# Shaping a minibinder against ATP synthase subunit delta

The target is the delta subunit of ATP synthase from Eubacteriales, or possibly one domain of it. The binding site is a mostly helical surface on which nonpolar side chains lie among acidic and other polar ones.

Target sequence: MAKLVSKVYGDALFSLAVEENRVDELWDETRAMKQVLSENPDFMAILEHPEMTMEKKMDVLQEVFQKELSQDMMGLLHVLVKKGRIGELIHVLAYFNECAMAYKKIGKVQIQTPMPLSEKQKKKIEQKLLEVSEYETLSVDYEIDKSLLGGIVIRIGNQVLDNSIRAKLDAMTRDLSKVRLSN

The binder is a 70-residue minibinder that meets the site mainly through helix 1, with a smaller contribution from helix 2.

Starting binder sequence: MSERAKDLKRMIRELKRMVMSLAAQKVMVEMYSGPGDKKAEKIVKILAEIIEILREMVEELEEELEEELS

Computed backbone of the complex, before any changes:
Amino acid sequence: MAKLVSKVYGDALFSLAVEENRVDELWDETRAMKQVLSENPDFMAILEHPEMTMEKKMDVLQEVFQKELSQDMMGLLHVLVKKGRIGELIHVLAYFNECAMAYKKIGKVQIQTPMPLSEKQKKKIEQKLLEVSEYETLSVDYEIDKSLLGGIVIRIGNQVLDNSIRAKLDAMTRDLSKVRLSN
Amino acid sequence: MSERAKDLKRMIRELKRMVMSLAAQKVMVEMYSGPGDKKAEKIVKILAEIIEILREMVEELEEELEEELS
């Protein structure tokens, strides 16, 4: 699969990051590099151009990145260029990001309420979510959705916890329809 | 880690990202211009000077961060 290449190189970099306790450092570098590439889309097009030699690709990458990135990140770039796979860089960075998120056990949470929550309520909800989940920290986005009528909707990981009055009314409506149709 | 140290780390990351983005732009100007293009040479020189200033700022902030963490 196209992701096999990114898995091989991403795993190697991530394993090193864990062994040396440098996950935060290398993760910061991958995110910065991803942002630089997105801000300069022609840059990758140049690096992938078939007329650009391997030596020139290395010169360019060194000029742009060498003074700001770790030697381990530059080592990744060197290996990708040497193997003719610089075009996989974006996928390798994405793979590393997924490894880092999983390693840090960061849960993404979306909480929707009909009215703003107080800071005390937010802390209680977040503490409870940490207690019942595998995550060690949460990245929480609070939104107001007045259509909920009351209650709360929590989206965490792949799960949705919907205890809104809207959801209860919908469930009651289904139950009534079920009784009338089934019986 | 202190709030000051967190702020310093954030500023260092942003400056390094700016340096890398400007360096990418400088390389692209160099590659798209021909020999003797005086306008491109001036732009490249200006970008190099800006990059140098930003790198000096990064070094200063890294020293401050080391003091904060010690």

All structures and binding effects described here come from computation, and none has been measured. Each design makes one or more swaps in the reference, meaning the best binder so far, and is compared with it. Swaps are carried forward only when a design becomes the new reference.

## The middle of helix 1 and its neighbors

Design 1 combines p.Arg13Gln, p.Ser21Thr and p.Ala23Ile on helix 1. In the reference, Arg13 forms a salt bridge with target Asp28, Ser21 hydrogen-bonds to target Asn40, and Ala23 rests against target Val64. The modelled interface deteriorates, and the binder cannot be placed reliably. A lost charge pair or crowding by the branched side chains could be responsible, but the effects cannot be separated.

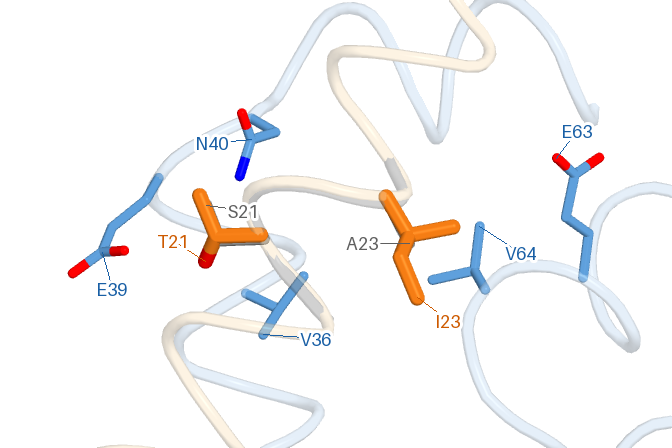
The swaps p.Ser21Thr and p.Ala23Ile near target Asn40 and Val64, with old side chains in gray, new ones in orange and target residues in blue. Each close-up shows one of several predicted models, with close polar atoms joined by dashes; the text goes by what most predictions agree on, which may be fewer bonds.

Design 2 makes p.Ala23Val, p.Ala24Gly and p.Arg55Pro. Both alanines touch target Val64, and Ala24 also meets target Asn40 and Phe43. Arg55, on helix 2, pairs with target Glu68 while lying against the like-charged target Lys67. The combination is predicted to be strongly deleterious, leaving no dependable binding geometry. Glycine and proline both tend to destabilize helices, so the backbone may suffer along with the contacts.

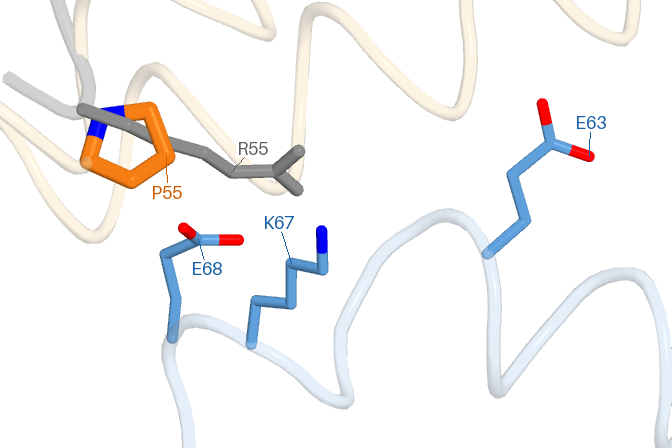
The p.Arg55Pro swap, overlaid on the reference pose, with target Glu63, Lys67 and Glu68.

Design 3 carries p.Lys26Phe alone, replacing a helix 1 lysine that forms a salt bridge with target Glu63. The modelled interface deteriorates sharply, and the binder's position becomes uncertain. A phenyl ring cannot complement a carboxylate, which suggests that the charge pair matters here.

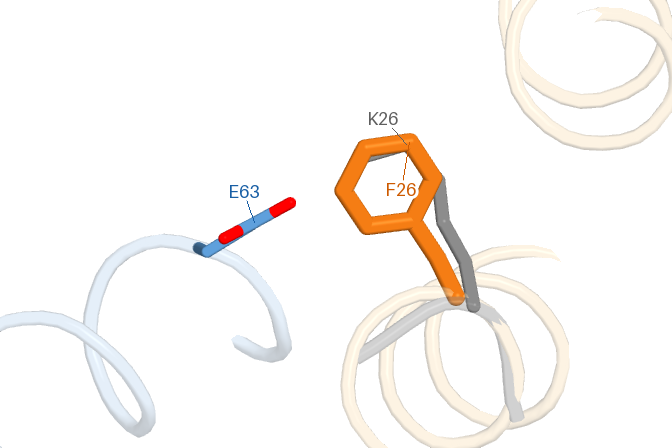
The p.Lys26Phe swap, overlaid on the reference pose, beside target Glu63.

Design 4 introduces p.Val19Lys, where the helix 1 valine leans on target Glu68. The swap is predicted to be neutral. Lys19 keeps that contact and adds a salt bridge to Glu68, but binder Arg55 loses its contacts with target Lys67 and Glu68. The glutamate seems to trade one positive partner for another, with no net gain.

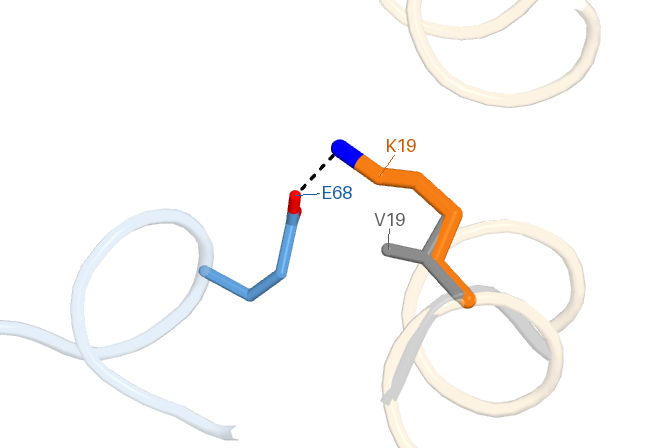
The p.Val19Lys swap beside target Glu68.

Design 5 isolates p.Ala24Gly, removing the methyl group that sits against target Asn40, Phe43 and Val64. This is predicted to be very harmful, and no reliable pose emerges. The methyl probably fills a small space at the interface, and alanine also supports a helix better than glycine does. This swap could suffice to explain design 2, although that does not clear the other swaps made there.

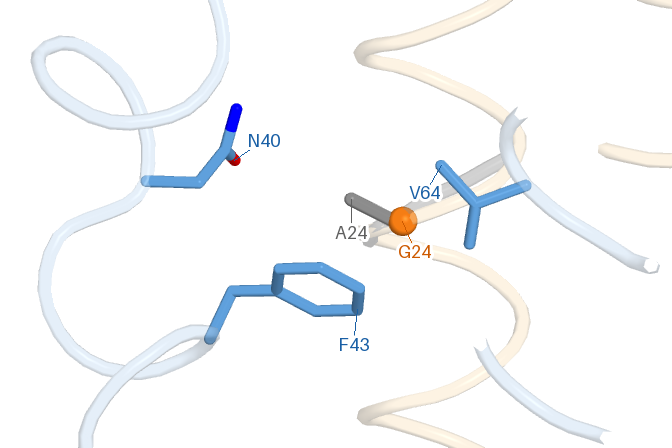
The p.Ala24Gly swap, overlaid on the reference pose, with target Asn40, Phe43 and Val64.

Design 6 applies p.Arg55Phe to the helix 2 arginine that lies along target Lys67 and pairs with Glu68. A large deterioration of the modelled interface follows, with no trustworthy placement of the binder. Phenylalanine would remove any repulsion from Lys67, but also the salt bridge. Design 4 may tolerate losing the arginine's contacts because its Lys19 takes over the pairing, whereas this design supplies no substitute.

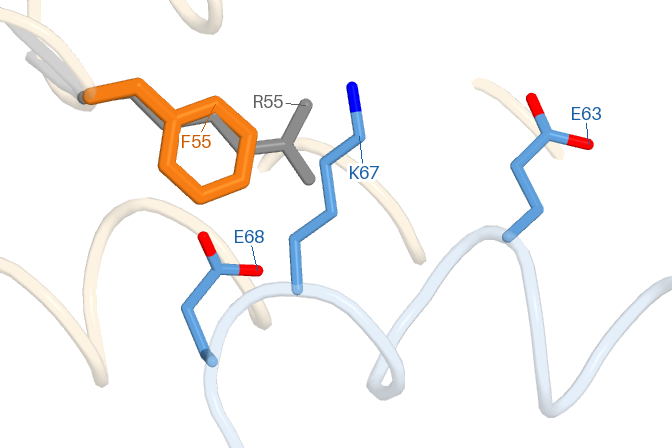
The p.Arg55Phe swap, overlaid on the reference pose, with target Glu63, Lys67 and Glu68.

In design 7 the swap is p.Met20Leu. This helix 1 methionine nestles among target Val36, Phe65, Glu68 and Leu69. The change is predicted to be highly deleterious, and the complex is too uncertain for new contacts to be read. Both residues are hydrophobic, so shape is the likely issue: a flexible, unbranched methionine can reach where the shorter, forked leucine may not fit.

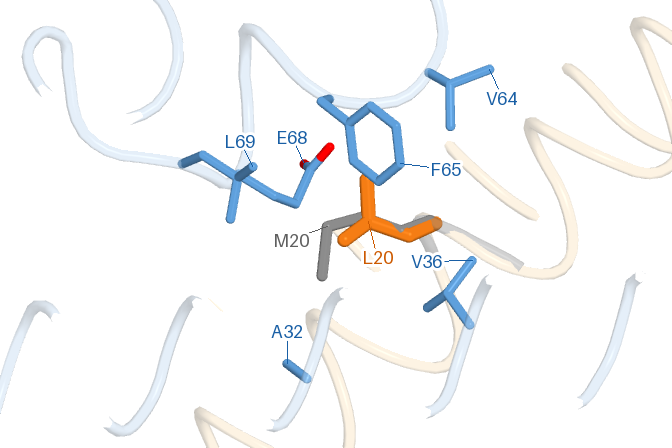
The p.Met20Leu swap, overlaid on the reference pose, among target Val36, Phe65, Glu68 and Leu69.

Design 8 makes p.Lys16Tyr at a helix 1 lysine that touches target Glu68. The modelled interface deteriorates greatly, and the binder finds no well-defined position. The old contact alone does not explain so large an effect, though ring bulk or the loss of positive charge near a glutamate may contribute.

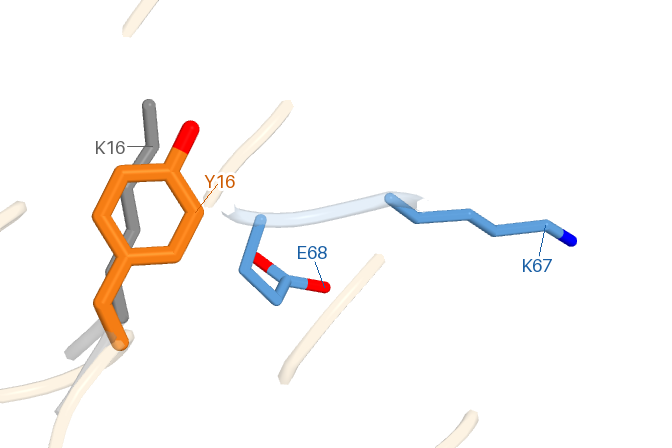
The p.Lys16Tyr swap near target Lys67 and Glu68.

## The ends of the helix 1 binding face

Design 9 introduces p.Met31Phe toward the C-terminal end of helix 1, where the methionine touches target Ile46 and Met52. The swap is predicted to be strongly beneficial, and this design becomes the reference. Phe31 lies against target Ile46 and the loop residue His49, while binder Val27 gains contact with target Phe43 and loses it with Glu63. A broad, rigid ring plausibly covers this patch better than a flexible chain and helps the neighboring residues settle.

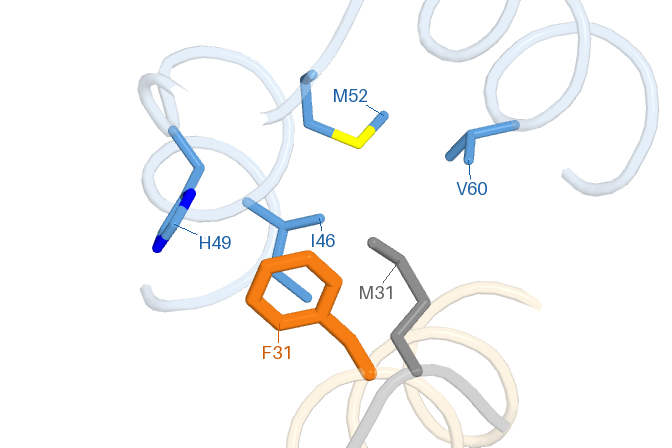
The p.Met31Phe swap with target Ile46, His49, Met52 and Val60.

Design 10 makes p.Arg13Trp at the opposite end of the face, where the arginine touches target Asp28 and forms a salt bridge with it. The modelled interface improves, so Trp13 joins Phe31 in the reference. The tryptophan spreads over target Asp28, Glu29, Ala32 and Leu69, and binder Met20 now reaches target Val64. The wider packing apparently outweighs the lost salt bridge, so an acidic neighbor need not call for a basic partner.

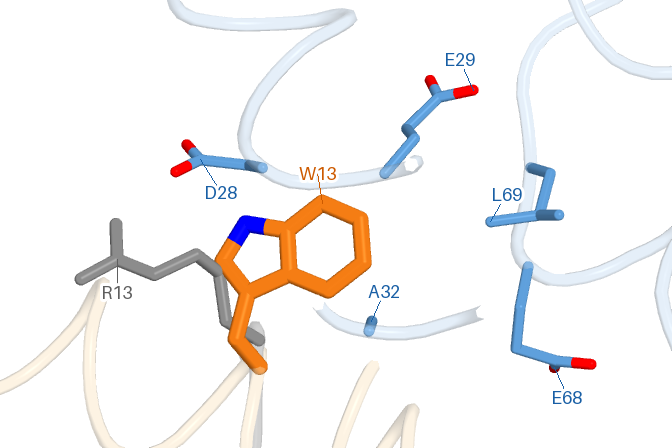
The p.Arg13Trp swap with target Asp28, Glu29, Ala32 and Leu69.

Design 11 carries p.Arg17Lys, one helical turn along. In the current reference, Arg17 touches and hydrogen-bonds to target Gln35 and pairs with target Glu39. The swap is predicted to be harmless but brings no gain, and the reference stands. Lys17 keeps the Gln35 interactions, gives up the salt bridge and adds contact with target Ala32 and Val36. These changes probably offset one another.

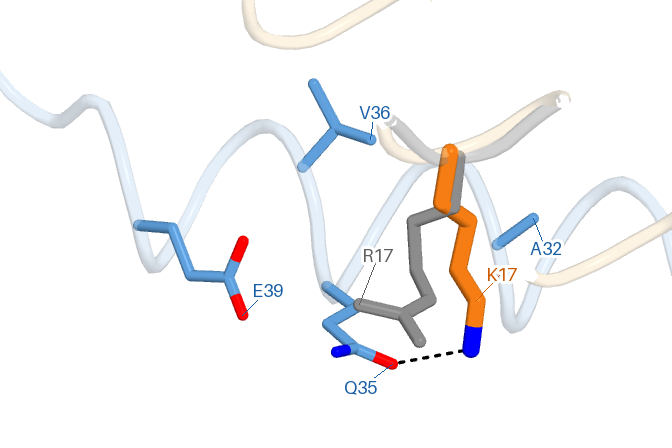
The p.Arg17Lys swap with target Ala32, Gln35, Val36 and Glu39.

Design 12 combines p.Arg17Lys with p.Met28Ile and p.Glu30Lys, all on helix 1. Arg17 engages target Gln35 and Glu39 as before, and Met28 lies across target Asn40, Asp42, Phe43 and Ile46. Glu30 sits close to the like charge of target Glu63. Together the swaps are predicted to be helpful, and all three enter the reference.

Lys17 repeats its contacts from design 11. Ile28 keeps the methionine's partners except Asn40, Lys30 forms a salt bridge with target Glu63, and binder Ala24 recovers a contact with target Val64 that had lapsed. Turning repulsion into attraction at position 30 is an appealing explanation, since p.Arg17Lys alone is neutral. However, no design separates that swap from p.Met28Ile, so the credit belongs to the combination.

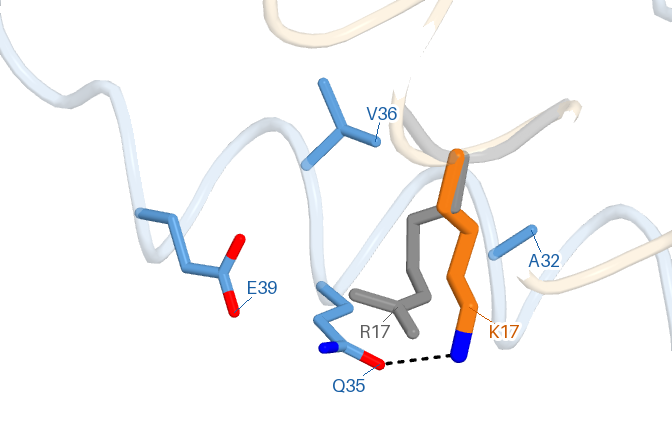
The p.Arg17Lys swap of design 12 with target Ala32, Gln35, Val36 and Glu39.

Design 13 applies p.Lys30Arg to the lysine now paired with target Glu63. The modelled interface is essentially unchanged, and Lys30 stays. Arginine makes the same salt bridge, which suggests that the position depends more on positive charge than on the group carrying it.

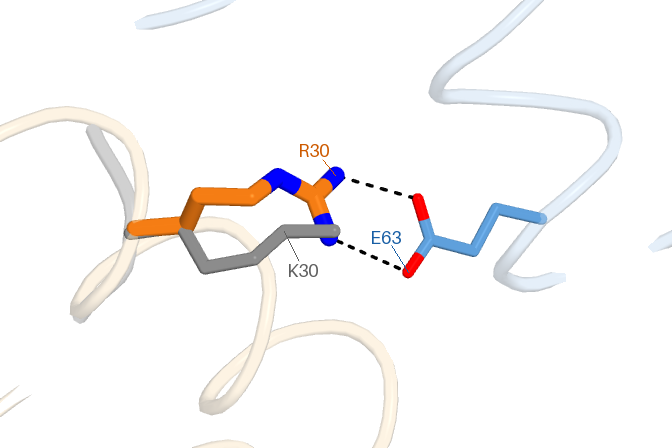
The p.Lys30Arg swap beside target Glu63.

## Across helices 1 and 2

Design 14 makes p.Glu59Ala on helix 2, at a glutamate with no persistent contact with the target. The predicted effect is neutral. Alanine makes no lasting contact either, so the position probably contributes little to the interface.

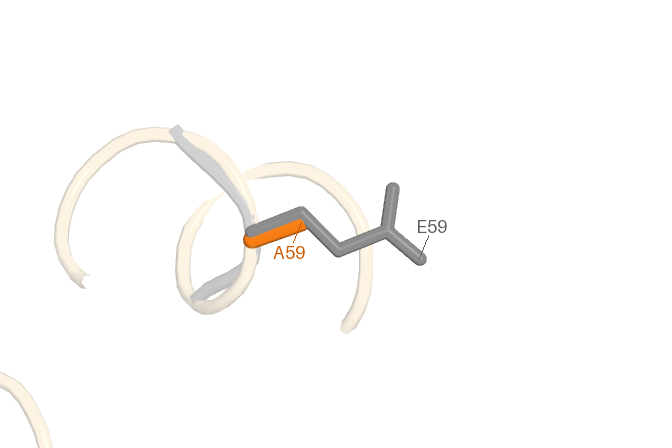
The p.Glu59Ala swap, with no target residue near enough to be drawn.

Design 15 introduces p.Val19Ala, shortening the valine that rests on target Glu68. The modelled interface neither improves nor deteriorates appreciably. Ala19 only grazes the glutamate, and the charge of binder Arg55 is no longer close to that of target Lys67. Taken with design 4, this suggests a tolerant position where the valine's packing counts for little.

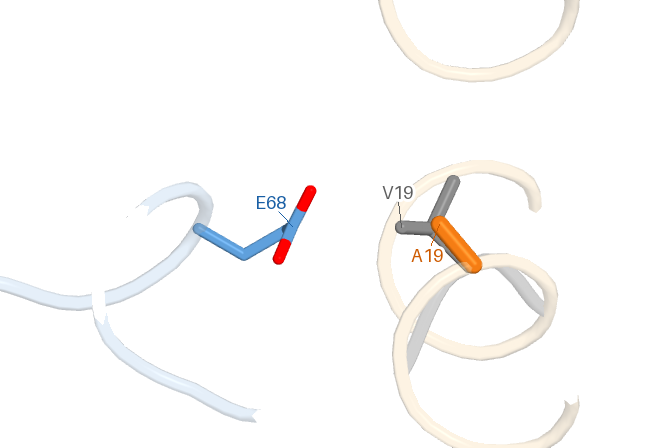
The p.Val19Ala swap beside target Glu68.

Design 16 brings together p.Ala23Ser, p.Val27Arg and p.Phe31Tyr. In the reference, Ala23 touches target Val64, Val27 meets target Phe43 and Val60, and Phe31 covers target Ile46, His49 and Met52. The set is predicted to be deleterious.

Ser23 still touches target Val64. Arg27 keeps target Val60 and gains a salt bridge with Glu63 but leaves Phe43, while Tyr31 loses target His49. Binder Met20 and Ala24 also part from target Val64. Each swap adds polarity to a largely nonpolar face, and the new charge pair seems unable to repay the lost packing, although no single swap can be blamed.

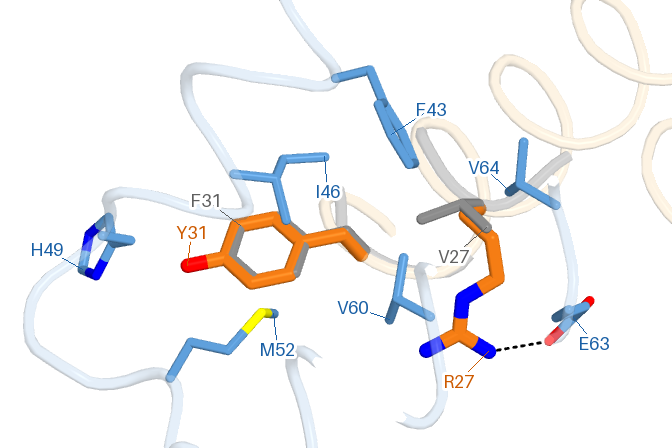
The swaps p.Val27Arg and p.Phe31Tyr with target Phe43, Ile46, His49, Met52, Val60 and Glu63.

Design 17 combines p.Lys16Leu, p.Phe31Asn and p.Arg55Lys. In this reference Lys16 only brushes target Glu68, Phe31 covers target Ile46, His49 and Met52, and Arg55 lies against target Lys67 while pairing with Glu68. The modelled interface deteriorates severely.

Leu16 rests on target Glu68, and Lys55 keeps the salt bridge to it but leaves Lys67. Asn31 retains only target Ile46. Elsewhere, binder Lys9 loses a salt bridge with target Asp28, and binder Met20 loses target Val64. Removal of the aromatic ring is a likely contributor, given design 9, but positions 16 and 55 are also sensitive to single swaps and may share the responsibility.

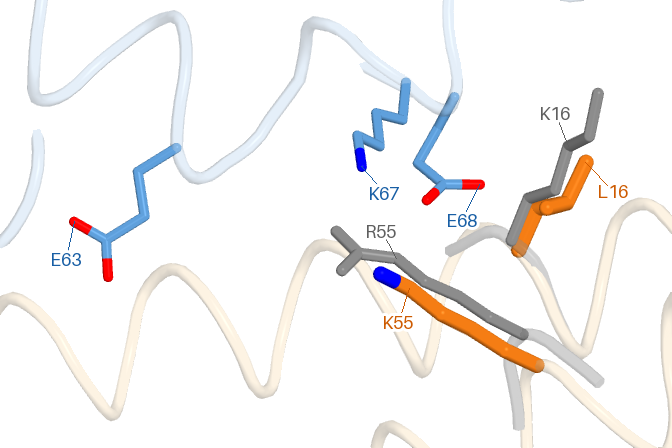
The swaps p.Arg55Lys and p.Lys16Leu with target Glu63, Lys67 and Glu68.

Design 18 makes p.Ile51Val at a helix 2 isoleucine that has no stable partner on the target. The swap is predicted to be neutral and is not kept. Valine likewise makes no sustained contact, and binder Met20 loses touch with target Val64. That contact may therefore be dispensable, and its loss alone is unlikely to explain designs 16 and 17.

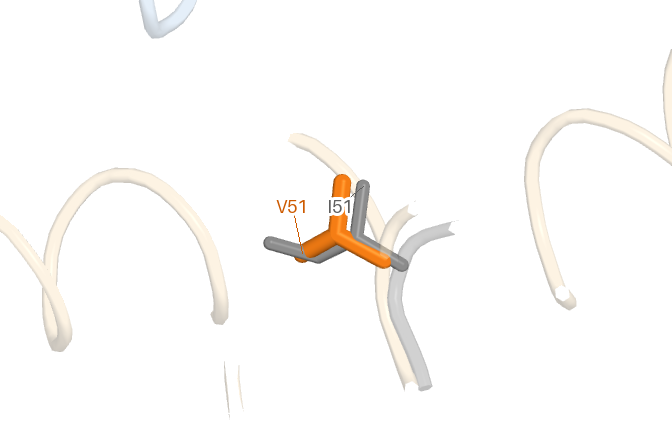
The p.Ile51Val swap, with no target residue near enough to be drawn.

## The whole interface

The best of the series is design 12, whose modelled interface is confidently placed and far better than that of the starting binder. It carries p.Arg13Trp, p.Arg17Lys, p.Met28Ile, p.Glu30Lys and p.Met31Phe.

Final binder sequence: MSERAKDLKRMIWELKKMVMSLAAQKVIVKFYSGPGDKKAEKIVKILAEIIEILREMVEELEEELEEELS

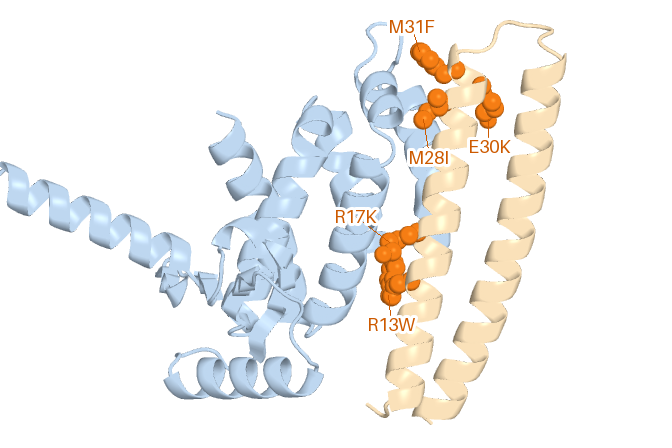
The whole complex, with the target in pale blue, the binder in pale orange and the side chains that differ from the start as orange spheres.

The predictions favor a helix with an aromatic residue at each end of its binding face: Trp13 over target Asp28, Glu29, Ala32 and Leu69, and especially Phe31 against target Ile46, His49 and Met52. Between them they favor closely fitted nonpolar side chains, with flexible Met20 reaching target Val36, Phe65 and Leu69, and small Ala24 against target Phe43 and Val64. Binder Ala23, Val27 and Ile28 complete this strip, though none is varied on its own.

Alongside the strip, the predictions favor positive charges facing the target's glutamates: Lys26 and either lysine or arginine at position 30 for Glu63, and Arg55 for Glu68. Binder positions 17, 19, 51 and 59 tolerate the swaps tried.

The predictions disfavor leucine at binder position 20, glycine at 24, and the aromatic replacements tried for Lys16, Lys26 and Arg55. On the weaker evidence of combined swaps, they also argue against proline in helix 2 and against polar side chains at positions 23, 27 and 31.